# Side chains at a nanobody interface with a UPF0033 domain

The surface this nanobody covers is mostly helical, with a short loop alongside, and mixes nonpolar side chains with charged ones. It belongs to a UPF0033 domain-containing protein from Actinomycetes.

Target sequence: MGGRRAVTTVDARGLRCPAPVIRLARAAADAPPGTELTVLATDPAAVHDVPAWARMRGHEMVSATEQDGVHSLTVRTHA

Starting nanobody: QVQLQESGGGLVQAGGSLRLSCAASGNTSSLSITGWYRQAPGKEREFVAGIFRSYSELADSVKGRFTISRDNAKNTVYLQMNSLKPEDTAVYYCAADGRYGGFLYWGQGTQVTVSS

Computed backbone of the complex, before any changes:
């Protein structure tokens, strides 16, 4: 994991596709390059949708974890 | 297994409009996101617009001038480019993401040239 910069968490639990991606994308639009953003999602579609969105925008997928039905999907914004 | 074909590029005077099309064929049911990118000579390729289900996103440099839309019956995504500027001159590429493939399929590109 290494040292962490401040991580902004975007809550999208209980929301259906495409809402988790929309919330993450809005947060990313306001973030400087190199910002780590984590979206919390319960819709399993987010597991595939967030990485696809990150590839589209050139962002880096940092991690994807799951606990108790909640997916934590972390991206790092591109410069 | 997916093929993307761009069309609609060309030479246009500043202030003019062009509509680019990206037609997808093959196993298109696996696609999730379709986007437009551009690359001017000597520059890095940059994101222009993307469409994902009912969600769409435009780069800041083209907001208010470009729109993106999809015709699901034709498996075609469009980029409507209005109020074109010489700085929009580039090769425009269509790209689409396979939902389970983890990579982008790319078209061959179409040249857009905006003269002053």
């Amino acid at each position: 994991m290494g040292g962490r910069r401040a991580v902004t968490t975007v809550d999208a639990r209980g929301l259906r596709c495409p809402a988790p991606v929309i919330r993450l994308a809005r947060a990313a639009a306001d973030a400087p390059p190199g910002t780590e953003l984590t979206v919390l999602a319960t819709d399993p579609a987010a597991v595939h949708d967030v990485p696809a969105w990150a590839r589209m925008r050139g962002h880096e997928m940092v991690s994807a974890t799951e606990q108790d039905g909640v997916h934590s999907l972390t991206v790092r914004t591109h410069a | 297994q997916v093929q993307l074909q761009e069309s609609g590029g060309g030479l246009v005077q500043a202030g003019g409009s062009l509509r680019l099309s990206c037609a997808a064929s093959g196993n298109t049911s696996s696609l999730s996101i379709t986007g437009w990118y551009r690359q001017a000579p000597g520059k890095e390729r940059e994101f222009v617009a993307g469409i994902f289900r009912s969600y769409s996103e435009l780069a800041d440099s083209v907001k208010g001038r470009f729109t993106i839309s999809r015709d699901n019956a034709k498996n075609t995504v469009y980029l409507q480019m209005n109020s074109l500027k010489p700085e929009d001159t580039a090769v425009y590429y269509c790209a689409a993401d396979g939902r389970y493939g983890g990579f982008l399929y790319w078209g061959q590109g179409t040249q857009v040239t905006v003269s002053s």

Every structure and outcome here comes from computation, and no affinity has been measured. Residues are numbered sequentially along each chain, without an antibody numbering scheme. Each round alters the reference, meaning the best design so far, and is compared with it.

## Round 1: alanine in place of Gly102

The binder's Gly102, in CDR3, only grazes target Arg55. Predicted affinity after the substitution stands below that of the reference. The variant has no reliable docking position. Glycine allows tight turns and close approaches, so even a methyl group may disturb this loop.

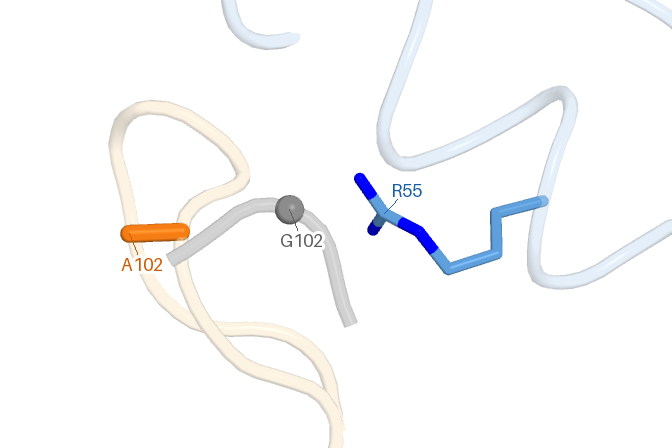
Alanine in place of Gly102 near target Arg55, with the old side chain gray, the new one orange and target residues blue. In every panel, a dashed line is a polar contact in that particular model; some don't hold up in repeat predictions, and the text doesn't count them.

## Round 2: tyrosines in place of Ser54 and Gly98

The binder's Ser54 (CDR2) brushes target Pro18, and its Gly98 (CDR3) brushes target Arg55. The modelled variant seems to bind less strongly than the reference. Its placement is uncertain, and either bulky ring could be responsible.

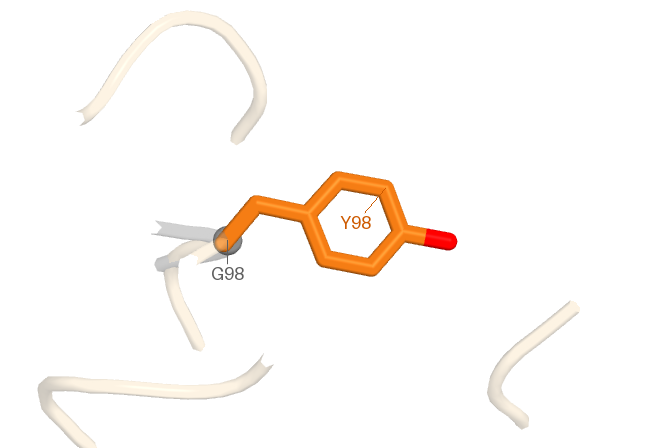
Tyrosine in place of Gly98, overlaid on the earlier pose, with no target residue close enough to draw.

## Round 3: serine in place of Glu57, proline in place of Arg99

In CDR2, the binder's Glu57 hydrogen-bonds to target Trp53 and lies against target Arg57, forming a salt bridge. Its Arg99, in CDR3, makes no lasting contact. We'd expect this variant's binding to be weaker than the reference's. No dependable complex emerges. Serine removes the charge and proline restricts the backbone, and either could hurt.

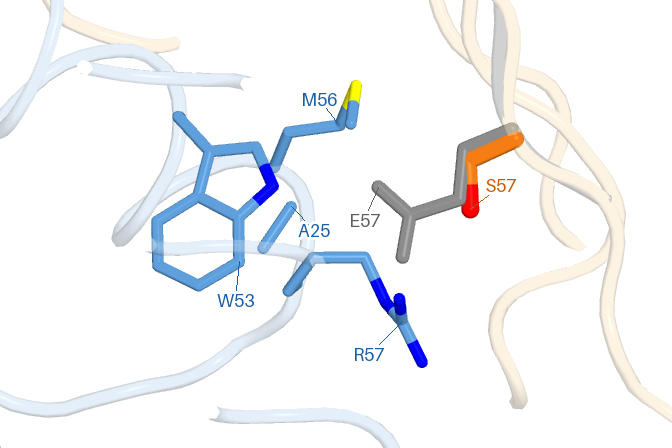
Serine in place of Glu57, overlaid on the earlier pose, near target Trp53, Met56 and Arg57.

## Round 4: tyrosine in place of Glu57, tryptophan in place of Asp97

These binder acids form salt bridges, Glu57 with target Arg57 and Asp97 (CDR3) with target Arg55. If tested, the variant is predicted to come out behind the reference. It cannot be placed with confidence, plausibly because neutral rings cannot replace those charge pairs, though their separate costs are unknown.

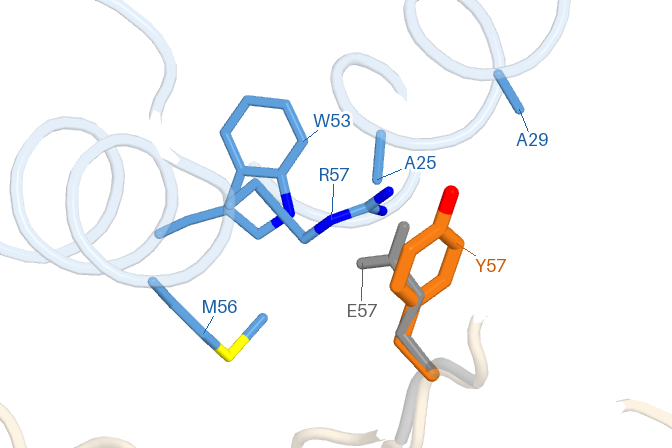
Tyrosine in place of Glu57, overlaid on the earlier pose, near target Trp53, Met56 and Arg57.

## Round 5: aspartate in place of Gly98

The binder's Gly98 has only a glancing contact with target Arg55. Computed affinity after the substitution stands far above that of the reference, and this variant becomes the new reference.

Asp98 also just grazes that arginine, so contacts do not explain the gain. Its negative charge may suit the nearby positive one, or it may steady CDR3.

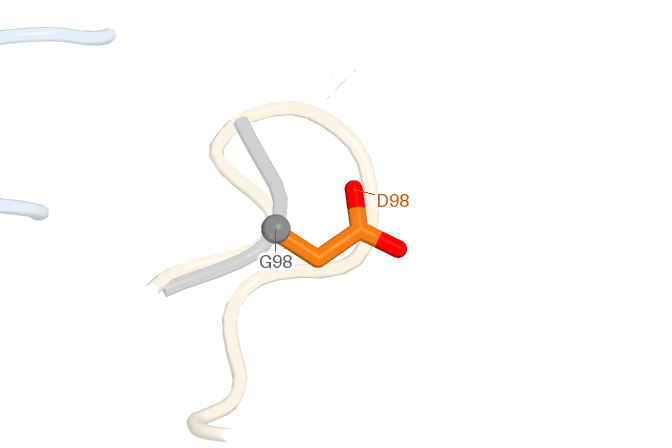
Aspartate in place of Gly98, with no target residue close enough to draw.

## Round 6: tyrosine in place of Phe52, aspartate in place of Glu57

The binder's Phe52 (CDR2) rests on target Pro18, Val21 and Asp49, while its Glu57 holds target Trp53 and Arg57. The modelled variant seems to bind far less strongly than the reference.

Tyr52 hydrogen-bonds to target Asp49 and trades Val21 for Cys17. Asp57 keeps the salt bridge but loses target Trp53, which binder Tyr55 now touches and hydrogen-bonds to, while also reaching Val21. Added hydrogen bonds need not improve a design.

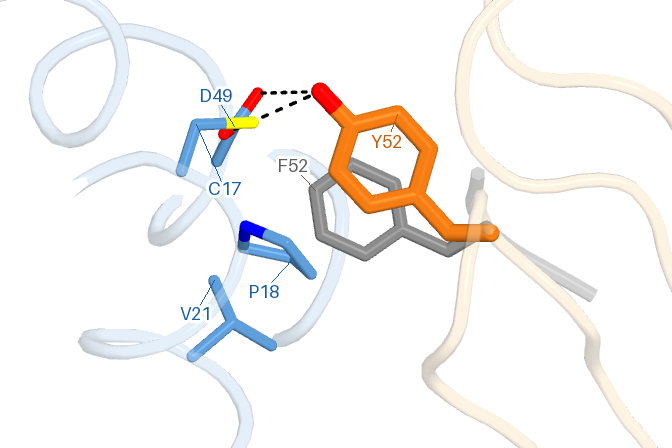
Tyrosine in place of Phe52, among target Cys17, Pro18, Val21 and Asp49.

## Round 7: aspartate in place of Glu57

This time only the binder's Glu57, partner of target Trp53 and Arg57, changes. We'd expect binding to be much weaker than the reference's. No convincing pose is found. Aspartate keeps the charge but is one carbon shorter, so reach probably matters. This substitution could account for the loss in round 6 by itself.

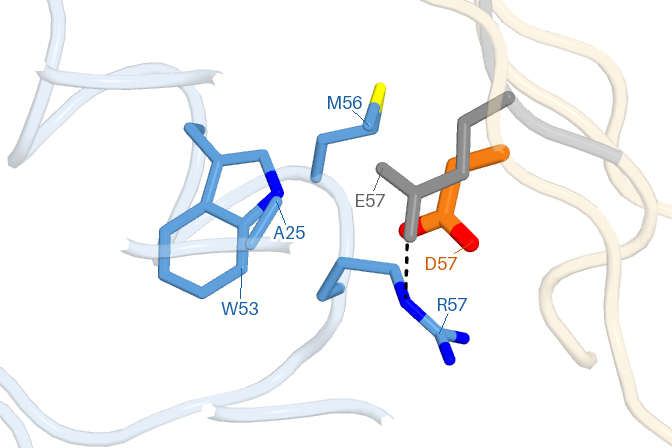
Aspartate in place of Glu57, near target Trp53, Met56 and Arg57.

## Round 8: methionine in place of Thr34

The binder's Thr34, in CDR1, has no persistent target contact. If tested, the variant is expected to finish behind the reference. Met34 finds no partner either, although binder Tyr55 gains target Pro18. The contacts leave the loss unexplained.

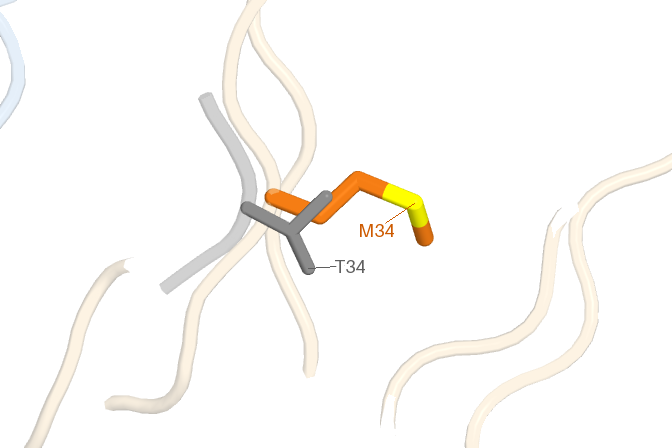
Methionine in place of Thr34, with no target residue close enough to draw.

## Round 9: isoleucine in place of Tyr55, tyrosine in place of Glu57

The binder's Tyr55 (CDR2) lies on target Ile22 and Ala25, and its Glu57 engages target Trp53 and Arg57. Predicted affinity after these substitutions stands far below that of the reference. The docking becomes unreliable. Losing the glutamate is a likely cause, so isoleucine cannot be judged separately.

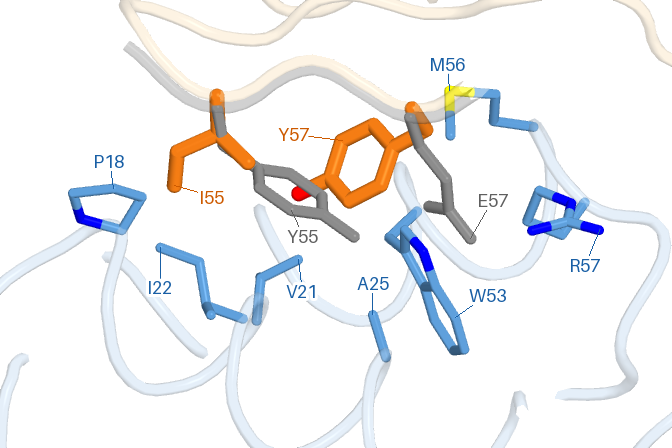
Isoleucine in place of Tyr55 and tyrosine in place of Glu57, overlaid on the earlier pose, near target Ile22, Ala25, Trp53 and Arg57.

## Round 10: leucine in place of Phe52, phenylalanine in place of Tyr55

The binder's Phe52 covers target Pro18, Val21 and Asp49, and its Tyr55 covers Ile22 and Ala25. The modelled variant seems to bind more strongly than the reference, and both substitutions carry forward.

Leu52 keeps target Val21 and Asp49 but releases Pro18. Phe55 spreads across target Pro18, Val21, Ile22 and Ala25. A ring without a hydroxyl may suit this nonpolar patch, with leucine making room, but the credit belongs to the pair.

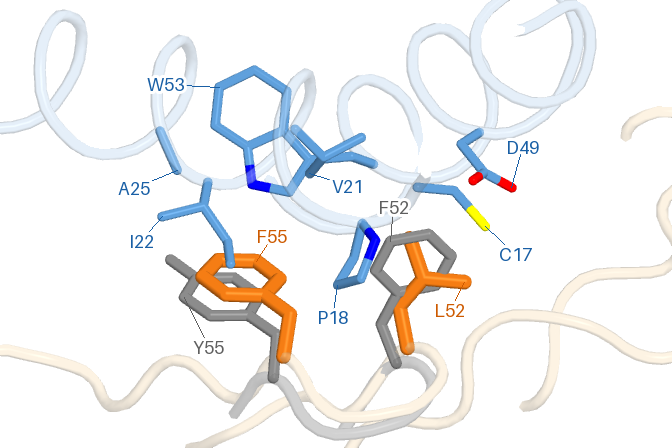
Leucine in place of Phe52 and phenylalanine in place of Tyr55, near target Pro18, Val21, Ile22, Ala25 and Asp49.

## Round 11: lysine in place of Gly102

In the new reference, the binder's Gly102 makes a backbone hydrogen bond to target Arg55. We'd expect the variant's binding to be weaker than the reference's.

Lys102 loses that bond, and binder Asp97 shifts its packing from target Ala52 to Arg55. Charge repulsion may contribute, but alanine's earlier result suggests that glycine's smallness or flexibility matters.

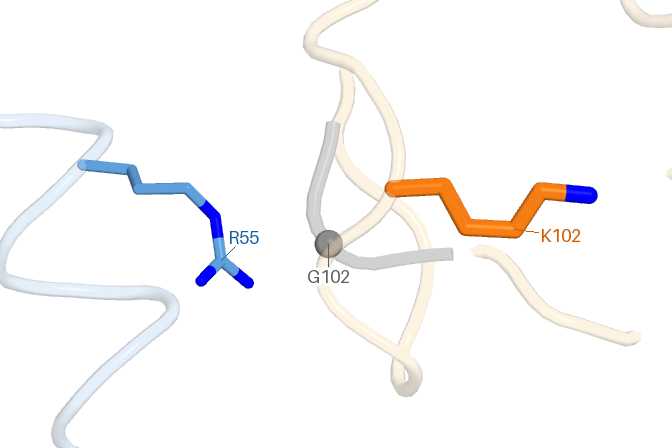
Lysine in place of Gly102, near target Arg55.

## Round 12: lysine in place of Arg99

The binder's Arg99 now leans on target His48. If tested, the variant is predicted to trail the reference. Lys99 keeps the contact and adds a backbone hydrogen bond to that histidine, so the contacts offer no clear reason. Arginine's flat end may fit the ring better.

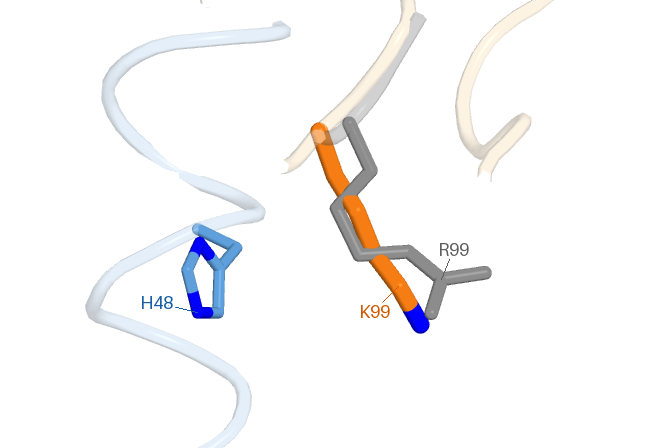
Lysine in place of Arg99, near target His48.

## Round 13: methionine in place of Thr34, lysine in place of Gly102

The binder's Thr34 here skims target Met56, and its Gly102 bonds through the backbone to target Arg55. Computed affinity after these substitutions stands below that of the reference.

Neither new residue holds a contact. Binder Asp97 leaves target Ala52, and binder Arg99 exchanges packing on target His48 for a backbone hydrogen bond. Each substitution has already fared worse alone, and combining them brings no rescue.

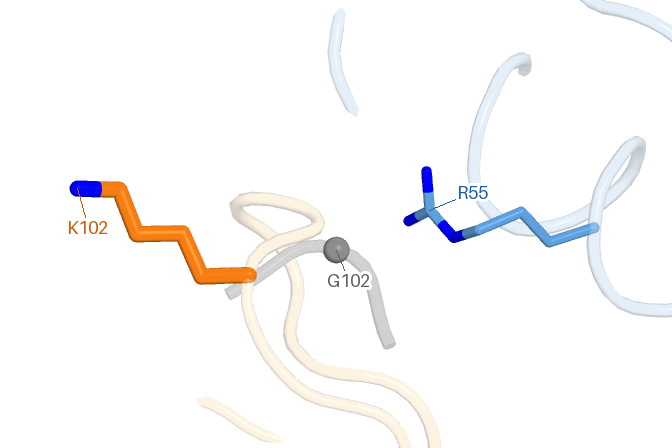
Lysine in place of Gly102, near target Arg55.

## Round 14: histidine in place of Leu52

The binder's Leu52 sits against target Val21 and Asp49. The modelled variant seems to bind less strongly than the reference. His52 touches and hydrogen-bonds to the aspartate but loses the valine. The bond may not repay the cost of taking a polar ring out of water.

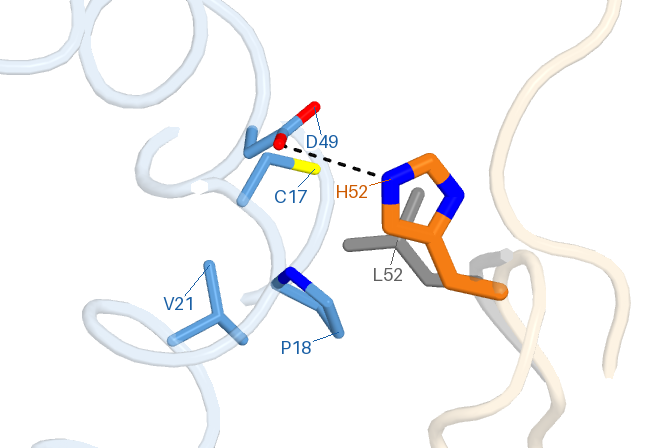
Histidine in place of Leu52, near target Val21 and Asp49.

## Round 15: arginine in place of Phe103

The binder's Phe103, in CDR3, scarcely meets target Arg55. We'd expect the variant's binding to be weaker than the reference's. Arg103 makes no stable contact, while binder Arg99 gains a backbone hydrogen bond to target His48. Positive charge may be unwelcome near target Arg55, or the phenyl ring may support the loop.

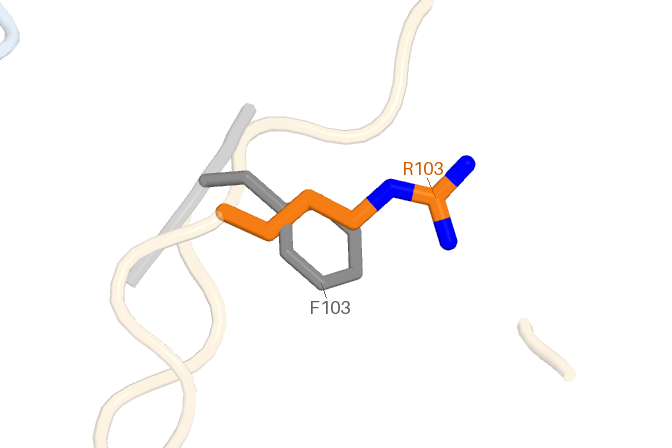
Arginine in place of Phe103, with no target residue close enough to draw.

## Round 16: aspartate in place of Glu57, lysine in place of Gly102

The binder's Glu57 holds target Trp53 and Arg57, and its Gly102 bonds to target Arg55. If tested, the variant is expected to fall behind the reference.

Here Asp57 keeps all the glutamate's contacts, so the shorter acid can reach in some settings. Lys102 again loses the backbone bond, and binder Asp97 leaves target Ala52. The lysine alone could explain the decline.

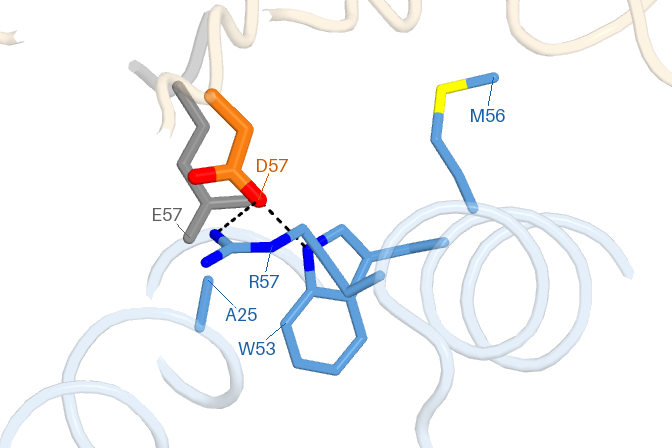
Aspartate in place of Glu57, near target Trp53, Met56 and Arg57.

## Round 17: glutamate in place of Gly101

The binder's Gly101, in CDR3, has no regular partner on the target. Predicted affinity after the substitution stands about level with that of the reference, which is retained. Glu101 has no partner either and probably faces solvent. Binder Arg99 gains a backbone hydrogen bond to target His48, with no evident benefit.

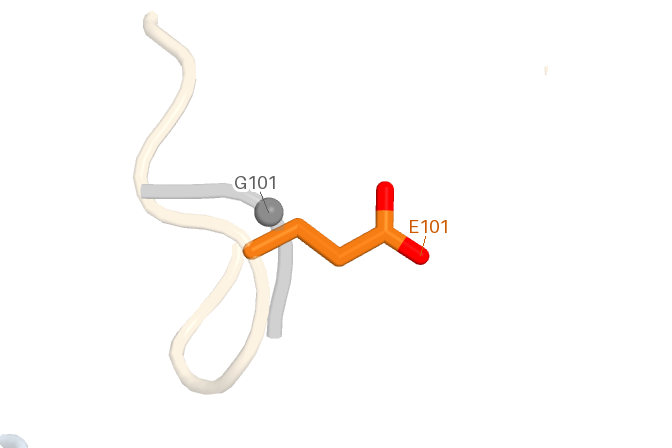
Glutamate in place of Gly101, with no target residue close enough to draw.

## Round 18: alanine in place of Ile33

The binder's Ile33, in CDR1, presses on target Ala52, Trp53 and Met56. The modelled variant seems to bind more strongly than the reference and replaces it.

Ala33 keeps target Ala52 and Met56. Binder Leu52 moves from target Val21 to Trp53, and binder Arg53 adds packing on target Asp49. The smaller side chain may let CDR2 settle closer to this helix.

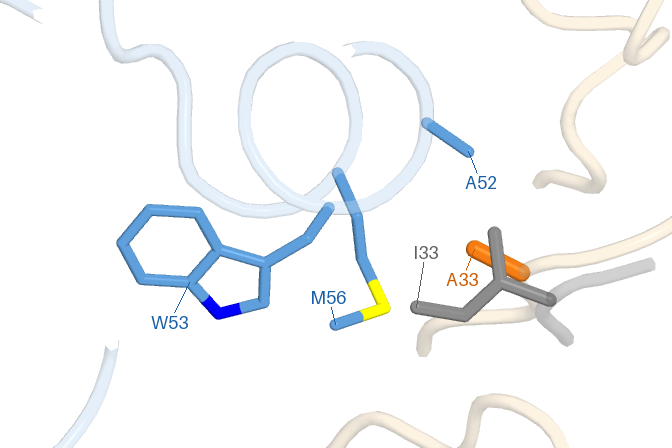
Alanine in place of Ile33, near target Ala52, Trp53 and Met56.

## The resulting design and the target's preferences

The best design carries Ala33, Leu52, Phe55 and Asp98. Its modelled interface is confident, and its predicted binding is far stronger than the starting nanobody's.

Final nanobody: QVQLQESGGGLVQAGGSLRLSCAASGNTSSLSATGWYRQAPGKEREFVAGILRSFSELADSVKGRFTISRDNAKNTVYLQMNSLKPEDTAVYYCAADDRYGGFLYWGQGTQVTVSS

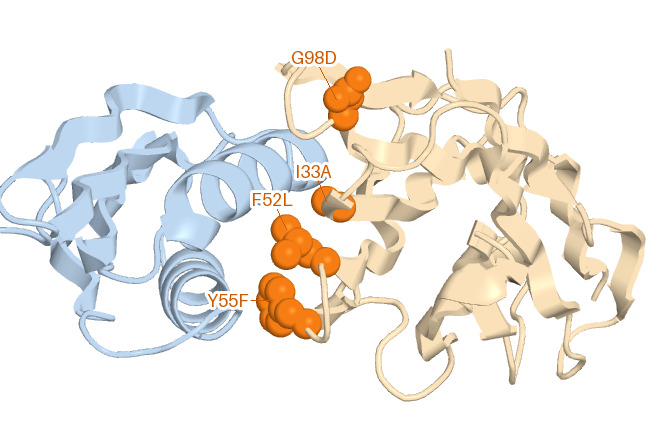
The final complex, with the target pale blue, the binder pale orange and side chains that differ from the start as orange spheres.

The predictions favor a nonpolar center with well-fitted side chains. Binder position 33 prefers a small residue against target Ala52 and Met56. Binder Leu52 and Phe55, favored as a pair, cover target Trp53 and the patch from Pro18 to Ala25, respectively. The framework's Phe47 rests on target Met56 and Arg57, and its Tyr37 hydrogen-bonds to the Met56 backbone, though neither is varied here.

Around that center, the predictions favor complementary charges. Binder Glu57 pairs with target Arg57 and bonds to Trp53, binder Asp97 pairs with target Arg55, and the unvaried binder Arg53 pairs with target Asp49. In CDR3, position 98 favors aspartate despite little direct contact, and Arg99 and Tyr100 rest on target His48.

The predictions argue against replacing the binder's Glu57 or Gly102, and against histidine at its position 52, methionine at 34, lysine at 99 or arginine at 103. A new hydrogen bond alone is a poor reason to choose a substitution on this surface.